# Editing a minibinder against a DinB-like protein from Dictyobacter

The binder covers a helical patch of its target, a DinB-like domain-containing protein from Dictyobacter, along with the surrounding loops. This surface mixes histidines, nonpolar side chains and charges of both signs. All structures and outcomes here are computed predictions, and none comes from a binding experiment.

Target sequence: MLTTLEHVQAILSTTPERWQRLVSTLPADLLSRQPAPGEWSALGCLQHILNAERALFPVRVHSFLDGQNFTDFDPQQRIEDADLQTPEQQVAAFTRYRQENLTMIAQLKEKDLQRTVQHPKLGTVCLAQMLRTWAAHDLNHTVQAERALMQPFIVDCGPWHTFFKDHEVDGAQA

Starting design, a 77-residue minibinder: MRRLTRESYEELLRQLAEIDDSLEVLIRSGRADQIPASQLVQYIRAGLLSEEELAGYFVFAGRPEELLARVARRARR

Structure prediction before any mutation:
């Protein structure tokens, strides 16, 4: 039976190859297509997880390891956007950050998962919860990207449309 | 009717970002105008965002009024 730490590592290990396949295979116009007004394209999802991989989750893990409570979020404290121009560059950067982060996670011990810090709004949180959140975040934006890719096909698939209604994004067009 | 100031708009974003990790990254990357419509609907349904606050967000983020109407309609369904 695998531990929580092993499950998180397994999930996080799948993401780079998934995106490498999508980016290397799919036409650019499908990758960049917004599925509906105000919704992200698949590439928008990739850009977002790249920024989180670089600037959010590893920082939070180190806060637990250092015993440093989370501070109030300052919206004026900017981070550099992952300003990489091609999808291939974005996937390559994401892959490097994920490799670094998986190396860090592999050094954690099960006892580390009980480490806690104070979140200014959520109260006491532990490292196990943060790692589960990281894996859930990864999968959430994977599903969002797949739903975005799906829309031109399900909107105009004729009599089969009823089987995909739960995945239709409001305002989607073929 | 109460209107959002820039200060109260920034406080609203801060409060949401303290709960939603994805939003923290989005705001700090200068992409507060890119919160997904579906996410805004979830904030309203969860009681984290009022319709008045939503309207103010659209003004300050510079997002289209027709999208505001769509989000509000979806949130009521």
């Amino acid at each position: 039976m695998l531990t929580t730490l092993e499950h998180v590592q397994a999930i996080l290990s799948t993401t780079p190859e998934r995106w490498q396949r999508l980016v290397s295979t799919l036409p650019a116009d499908l990758l960049s297509r917004q599925p509906a007004p105000g919704e992200w394209s698949a590439l928008g999802c990739l850009q977002h997880i790249l920024n989180a991989e670089r600037a959010l989750f590893p920082v939070r893990v180190h806060s637990f390891l250092d015993g440093q409570n989370f501070t109030d979020f300052d919206p004026q404290q900017r981070i550099e956007d992952a300003d990489l121009q091609t999808p291939e560059q974005q996937v390559a950067a994401f892959t490097r950050y994920r490799q670094e982060n998986l190396t860090m996670i592999a050094q954690l011990k099960e006892k580390d998962l009980q480490r806690t810090v104070q979140h200014p709004k959520l109260g006491t949180v532990c490292l196990a919860q943060m790692l589960r959140t990281w894996a859930a975040h990864d999968l959430n934006h994977t599903v969002q990207a797949e739903r975005a890719l799906m829309q031109p096909f399900i909107v105009d698939c004729g009599p089969w449309h009823t089987f995909f209604k739960d995945h239709e994004v409001d305002g989607a067009q073929a | 009717m109460r209107r959002l100031t820039r200060e109260s708009y920034e406080e609203l974003l801060r409060q949401l970002a303290e709960i939603d990790d994805s939003l923290e990254v989005l705001i700090r990357s200068g992409r507060a105008d890119q919160i997904p419509a579906s996410q805004l609907v979830q904030y309203i349904r969860a009681g984290l965002l009022s319709e008045e606050e939503l309207a103010g967000y659209f003004v300050f983020a510079g997002r289209p009024e027709e999208l505001l109407a769509r989000v509000a309609r979806r949130a009521r369904r």

At the start, binder helix 2 lies across the target's helices, near H48, L56, R60, H137 and H141. Binder helix 1 reaches the target loops bearing F73 and K121, while helices 3 and 5 meet target P37 to E39, and helix 5 also reaches D170. Each variant is made from the best design so far and compared with it. Edited positions always belong to the binder.

Variant 1. I19V+R77P ranks about the same as the starting design, which is kept. In helix 1, the smaller valine packs against target K121 as isoleucine does. Proline at the binder's end gives up the salt bridge to target D170, and binder S22 loses hydrogen bonds to target H48 and H137, apparently at little net cost.

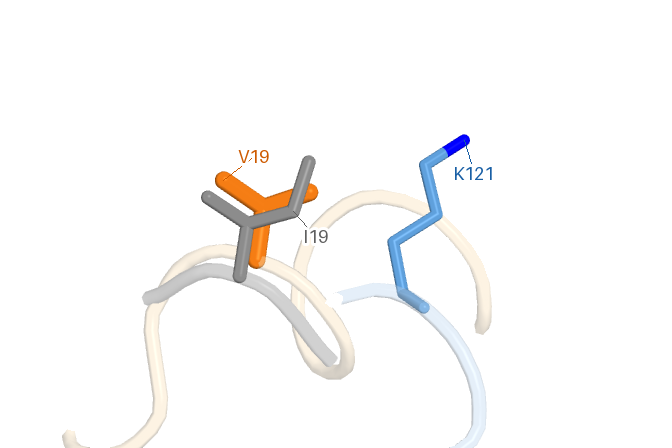
I19V beside target K121, with the old side chain in gray, the new one in orange and target residues in blue. In every panel, a dashed line is a polar contact in that particular model; some don't hold up in repeat predictions, and the text doesn't count them.

Variant 2. S29T+Q39S brings a predicted gain and becomes the best design so far. In helix 2, S29 only grazes the target, whereas threonine, with its extra methyl group, packs against target N51. Position 39 in helix 3 makes no lasting contact either way. The added packing is a plausible cause, but neither edit is tested alone.

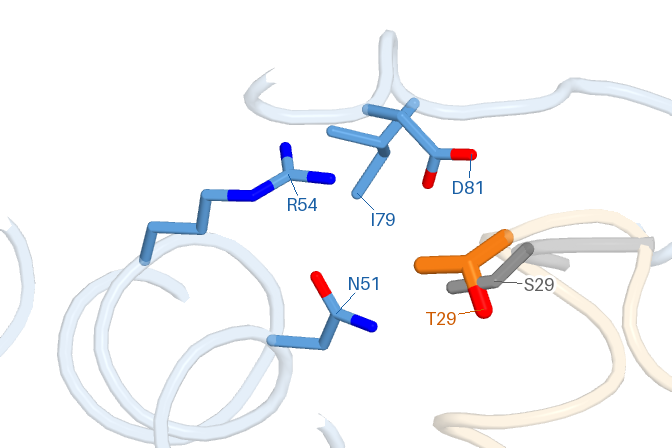
S29T with target N51, R54, I79 and D81.

Variant 3. R31M+R63N ranks far worse and is dropped. Before the edits, binder loop residue R31 forms a salt bridge with target D81, and R63 just brushes target G38. Methionine cannot supply that charge pairing, but the variant has no reliably modelled placement, so the cause remains uncertain.

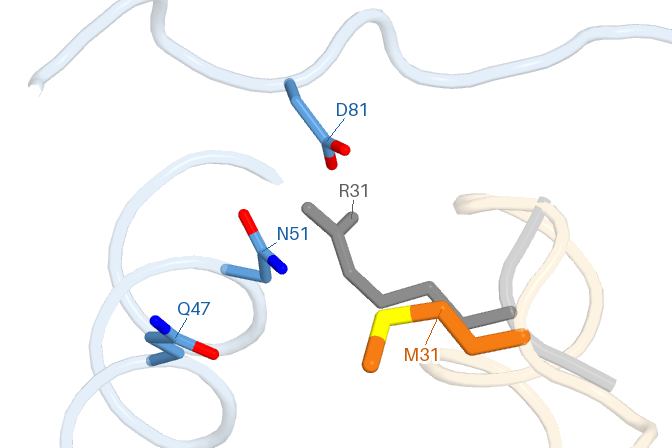
R31M with target Q47, N51 and D81.

Variant 4. A37K+R74Y gives a large predicted loss and is set aside. In helix 3, lysine keeps alanine's backbone hydrogen bond to target G38 and gains salt bridges to target E39 and D170, but no longer packs on G38. In helix 5, tyrosine replaces arginine's salt bridges to those same acids with a hydrogen bond to D170. Binder R77 also loses its bridge to D170. The new charge pairs seem not to compensate.

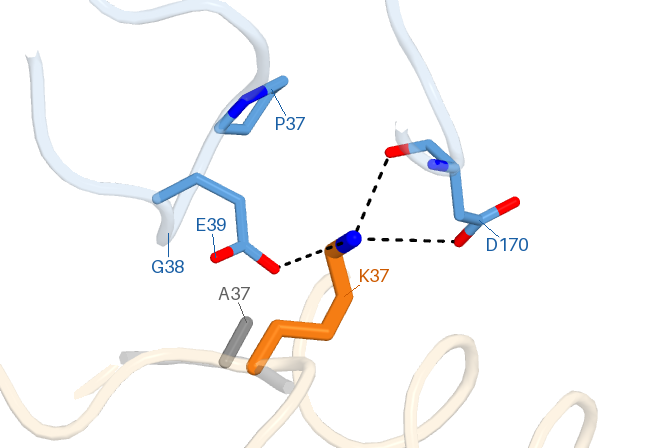
A37K with target P37, G38, E39 and D170.

Variant 5. L26A+R74Q ranks worse and is not kept. Shortening leucine in helix 2 removes its packing against target W40. Glutamine at 74 still touches target D170 but, being neutral, forms no salt bridge with it or E39. The lost nonpolar contact and the lost charge could both contribute.

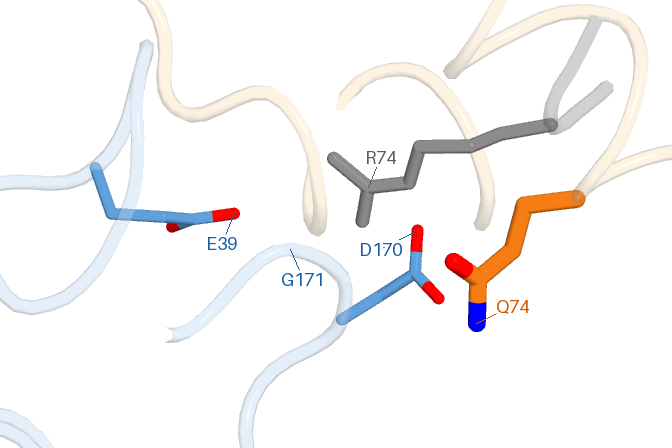
R74Q with target E39, D170 and G171.

Variant 6. With D21T+R28F+R74L, the predicted loss is large, and the edits are discarded. In helix 2, D21 had paired with target R60, and R28 had packed on target F73 and bonded to I79 through the backbone. R74 had bridged target E39 and D170. All three replacements are uncharged, but no dependable bound structure emerges to show which matters.

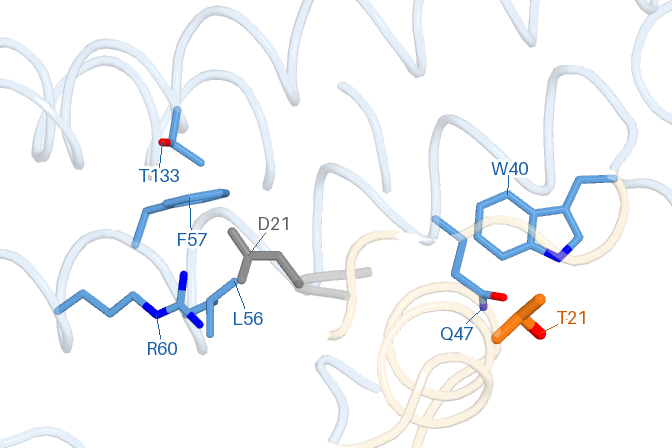
D21T laid onto the earlier design's pose, with target L56, F57 and R60 among the residues drawn.

Variant 7. A37E+R63I ranks far worse and is not carried forward. Glutamate keeps alanine's contacts with target G38 but puts a negative charge near target E39. Isoleucine loses the faint touch of R63 on G38. Repulsion may contribute, although lysine at 37 also accompanies a large loss, so bulk may be the shared problem.

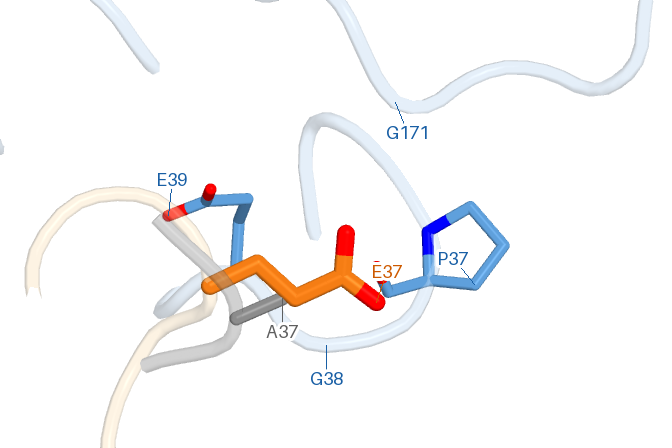
A37E with target P37, G38, E39 and G171.

Variant 8. R31K+I35V+L67F produces a large predicted loss, leaving variant 2 in place. Lysine keeps the salt bridge to target D81, valine grazes target G38 as isoleucine does, and phenylalanine in helix 5 still packs on target P37 and G38. These contacts do not explain the result. Binder A37 does lose its backbone bond to G38, perhaps because the larger ring disturbs the fit nearby.

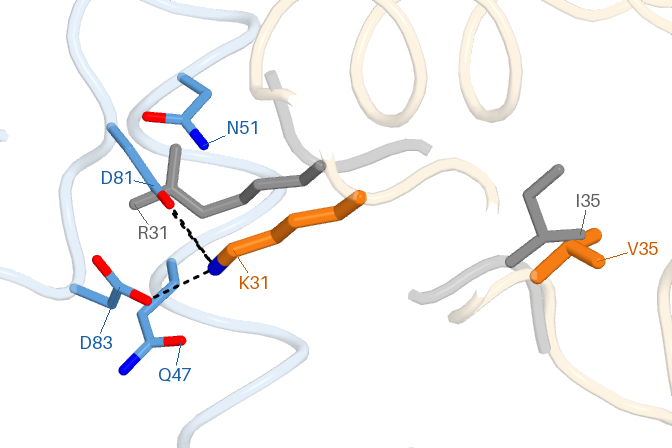
R31K and I35V, with target Q47, N51, D81 and D83.

Variant 9. E10L+Q34T ranks better and takes over as the best design so far. In helix 1, leucine trades glutamate's hydrogen bond to target Q76 for packing against P75 and Q76, and a nonpolar side chain plausibly suits the proline ring. Loop position 34 bonds to target W40 through its backbone with either residue. The contacts point toward position 10 without isolating it.

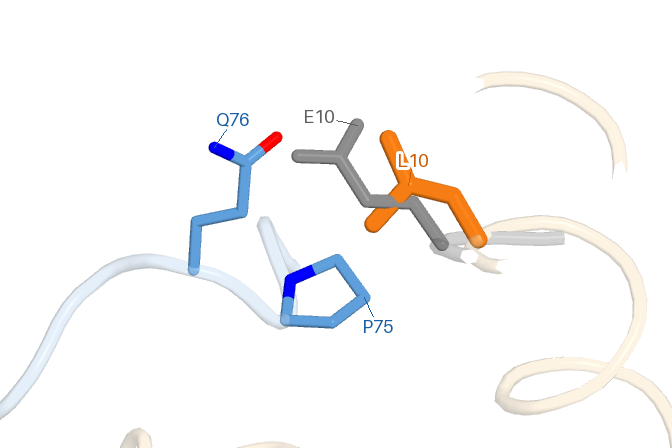
E10L with target P75 and Q76.

Variant 10. R31N+G56E leaves the ranking essentially unchanged, so variant 9 stays. In that design R31 only skims target N51, while the shorter asparagine hydrogen-bonds to target D81. Position 56 in helix 4 has no regular target contact before or after. A positive charge at 31 therefore appears dispensable in this setting.

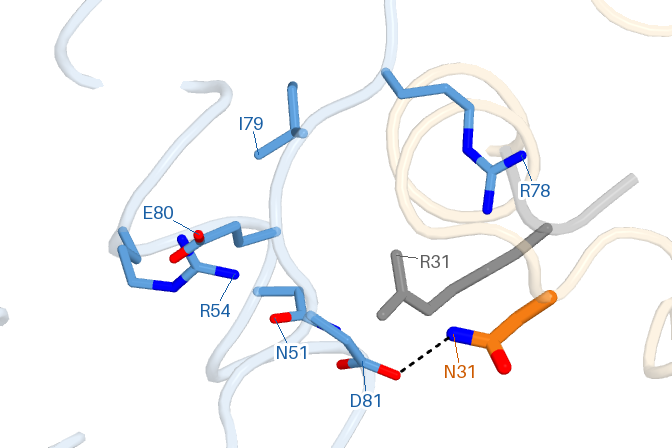
R31N with target N51, R54 and D81 among the residues drawn.

Variant 11. S22Y+R28I+A37N ranks far worse and is rejected, with no trustworthy placement on the target. Beforehand, S22 in helix 2 sits lightly against target H48, H137 and H141, R28 packs on target F73, and A37 fits against target G38. Tyrosine and asparagine may crowd their sites, and isoleucine lacks arginine's reach, but these effects cannot be separated.

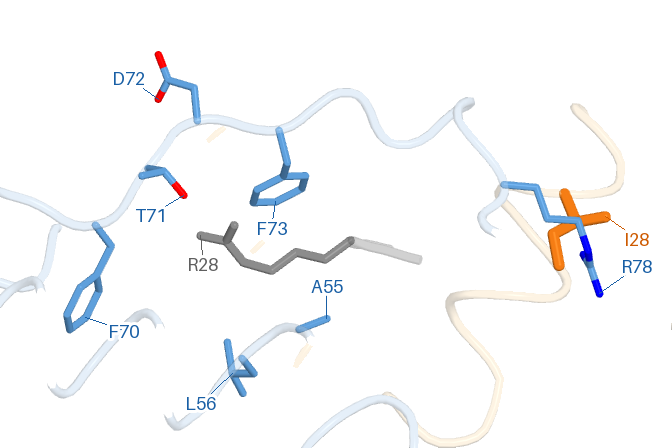
R28I laid onto the earlier design's pose, near target A55, L56, F73 and R78.

Variant 12. V25T+A37Y is a large predicted loss and is not retained. Threonine puts a hydroxyl into a largely nonpolar contact in helix 2, keeping target N51 and A52 and adding H48, but losing L56. Tyrosine keeps the G38 contacts and adds target P37, while binder L67 loses G38 and binder R74 loses its bridge to target E39. The ring may be displacing its neighbors.

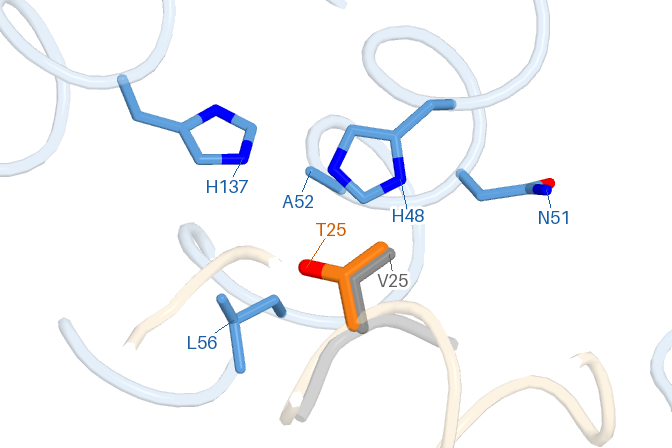
V25T with target H48, N51, A52, L56 and H137.

Variant 13. G30P+I35T ranks far worse and is dropped. Both original residues lie in the loop after helix 2 and make only marginal contact, G30 with target R78 and I35 with target G38. The variant's binding position is unresolved. Proline restricts the backbone and threonine is more polar than isoleucine, so an altered loop shape is one possible explanation.

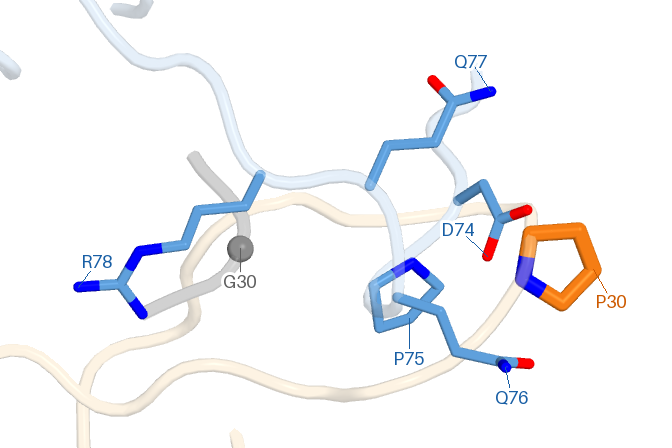
G30P laid onto the earlier design's pose, beside target D74 through R78.

Variant 14. E18Y+D21A+R31D leads to a large predicted loss and is discarded. E18 in helix 1 and R31 had only glancing contacts, with target K121 and N51 respectively, but D21 held a salt bridge to target R60. Alanine cannot form that bridge, and aspartate at 31 may repel target D81. Without a reliable bound model, both explanations are tentative.

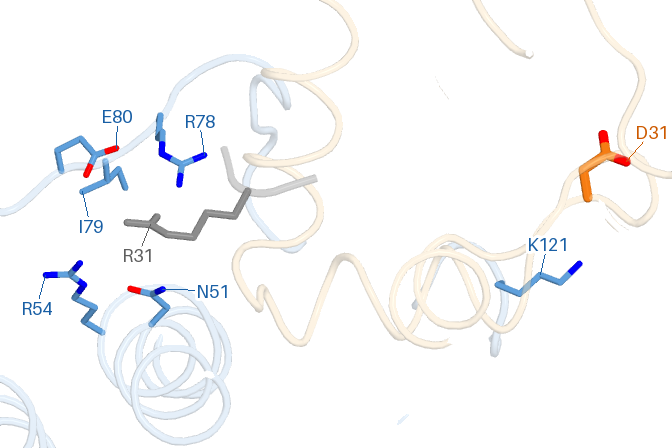
R31D laid onto the earlier design's pose, with target N51, R54, E80 and K121 among the residues drawn.

Variant 15. R28K+R31E ranks far worse, and variant 9 again stands. No convincing placement is found. Lysine keeps the charge of R28 but lacks its flat guanidinium group, which may suit the packing on target F73. Glutamate replaces a light touch on target N51 with a negative charge in the vicinity of target D81. Either edit could be responsible.

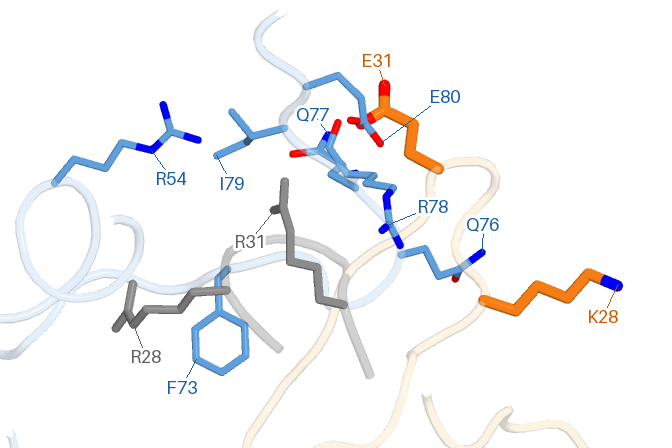
R28K and R31E laid onto the earlier design's pose, near target R54, F73, R78 and E80.

Variant 16. For R28Q+A37V the predicted loss is also large, and neither edit is kept. Glutamine loses the packing on target F73 and merely brushes A55 and Q77 to I79. Valine keeps the backbone bond to target G38 but not alanine's packing. The binder shifts, and its L10 leaves target P75 and Q76, suggesting that one or both edited sites help seat it.

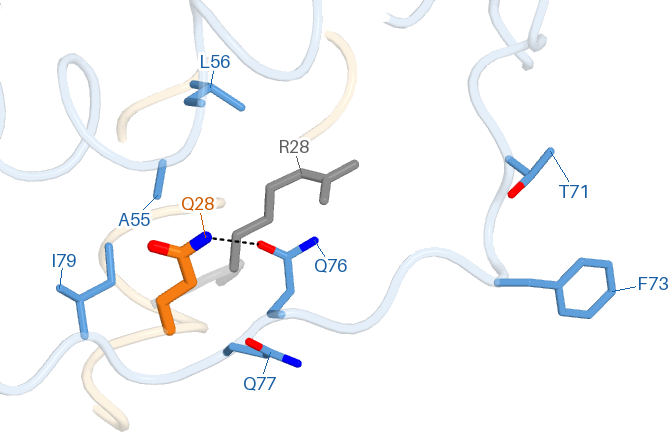
R28Q with target A55, F73, Q77 and I79 among the residues drawn.

Variant 17. L10W+G30S+R31K ranks far worse and is set aside. L10 had packed on target P75 and Q76, while G30 and R31 hardly met target R78 and N51. Tryptophan may be too large, or the loop may need glycine's flexibility. The variant cannot be placed with confidence, so contacts do not settle the question.

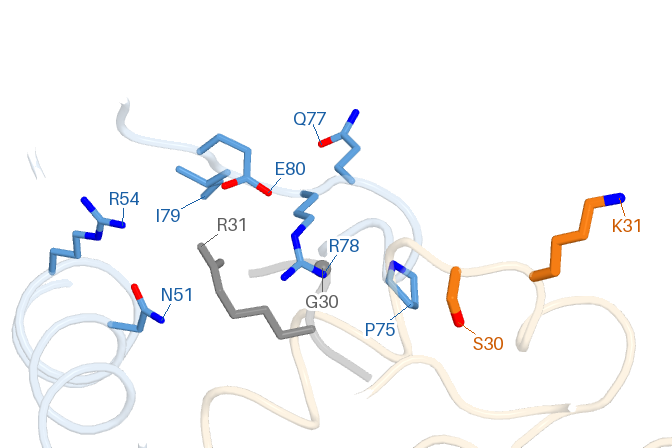
R31K and G30S laid onto the earlier design's pose, near target N51, R54, R78 and I79.

Variant 18. S22D+T34Q+R45K yields a predicted gain and becomes the best design so far. Where serine only grazes target H48, H137 and H141, aspartate hydrogen-bonds to each and packs on H48. Its carboxylate is a good acceptor for histidine side chains. The restored Q34 keeps the backbone bond to target W40, and position 45 in helix 3 stays clear of the target. S22D is the likeliest contributor, though it is not tested alone.

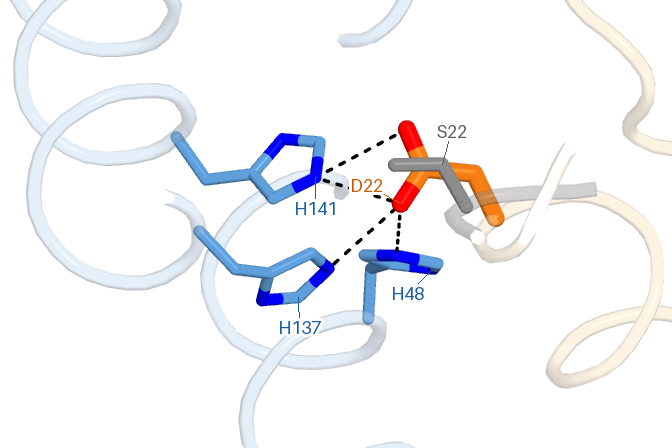
S22D with target H48, H137 and H141.

Variant 18 is the best design overall. It carries E10L+S22D+S29T+Q39S+R45K relative to the start, ranks far better than the starting design, and has a confidently predicted interface.

Final design: MRRLTRESYLELLRQLAEIDDDLEVLIRTGRADQIPASSLVQYIKAGLLSEEELAGYFVFAGRPEELLARVARRARR

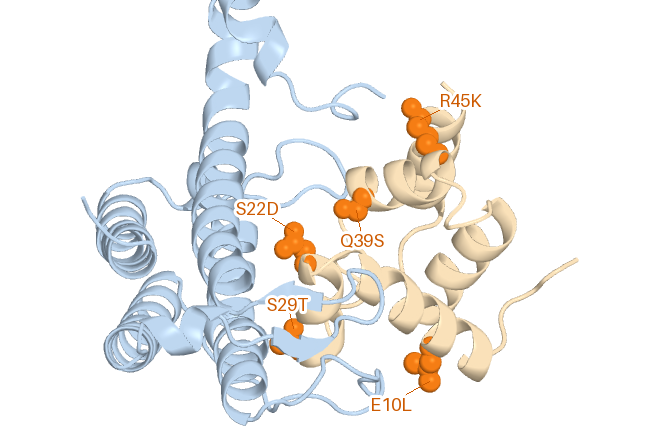
The final complex, with the target in pale blue, the binder in pale orange and side chains that differ from the start as orange spheres.

The predictions favor a binder anchored by helix 2, although grouped edits leave individual preferences inferred. That helix offers an aspartate at 22 to the target's histidines, and acids at 21 and 24 to target R60. Nonpolar V25 covers target A52 and L56, L26 meets W40, and I27 meets F73 and P75. Threonine at 29 packs on target N51, and arginine at 28 lies against F73. Every variant replacing that arginine ranks far worse, even the one with lysine.

Around this core, the predictions favor leucine at 10 against target P75, a small alanine at 37 against G38, and arginine at 74 between E39 and D170. Position 34 binds through its backbone and accepts glutamine or threonine, while 31 accepts arginine or asparagine. The changes to avoid are those that recur in predicted losses: larger side chains at 37, loss of charge at 21 or 74, an acid at 31, and replacement of G30 or I35 in the binder's loop.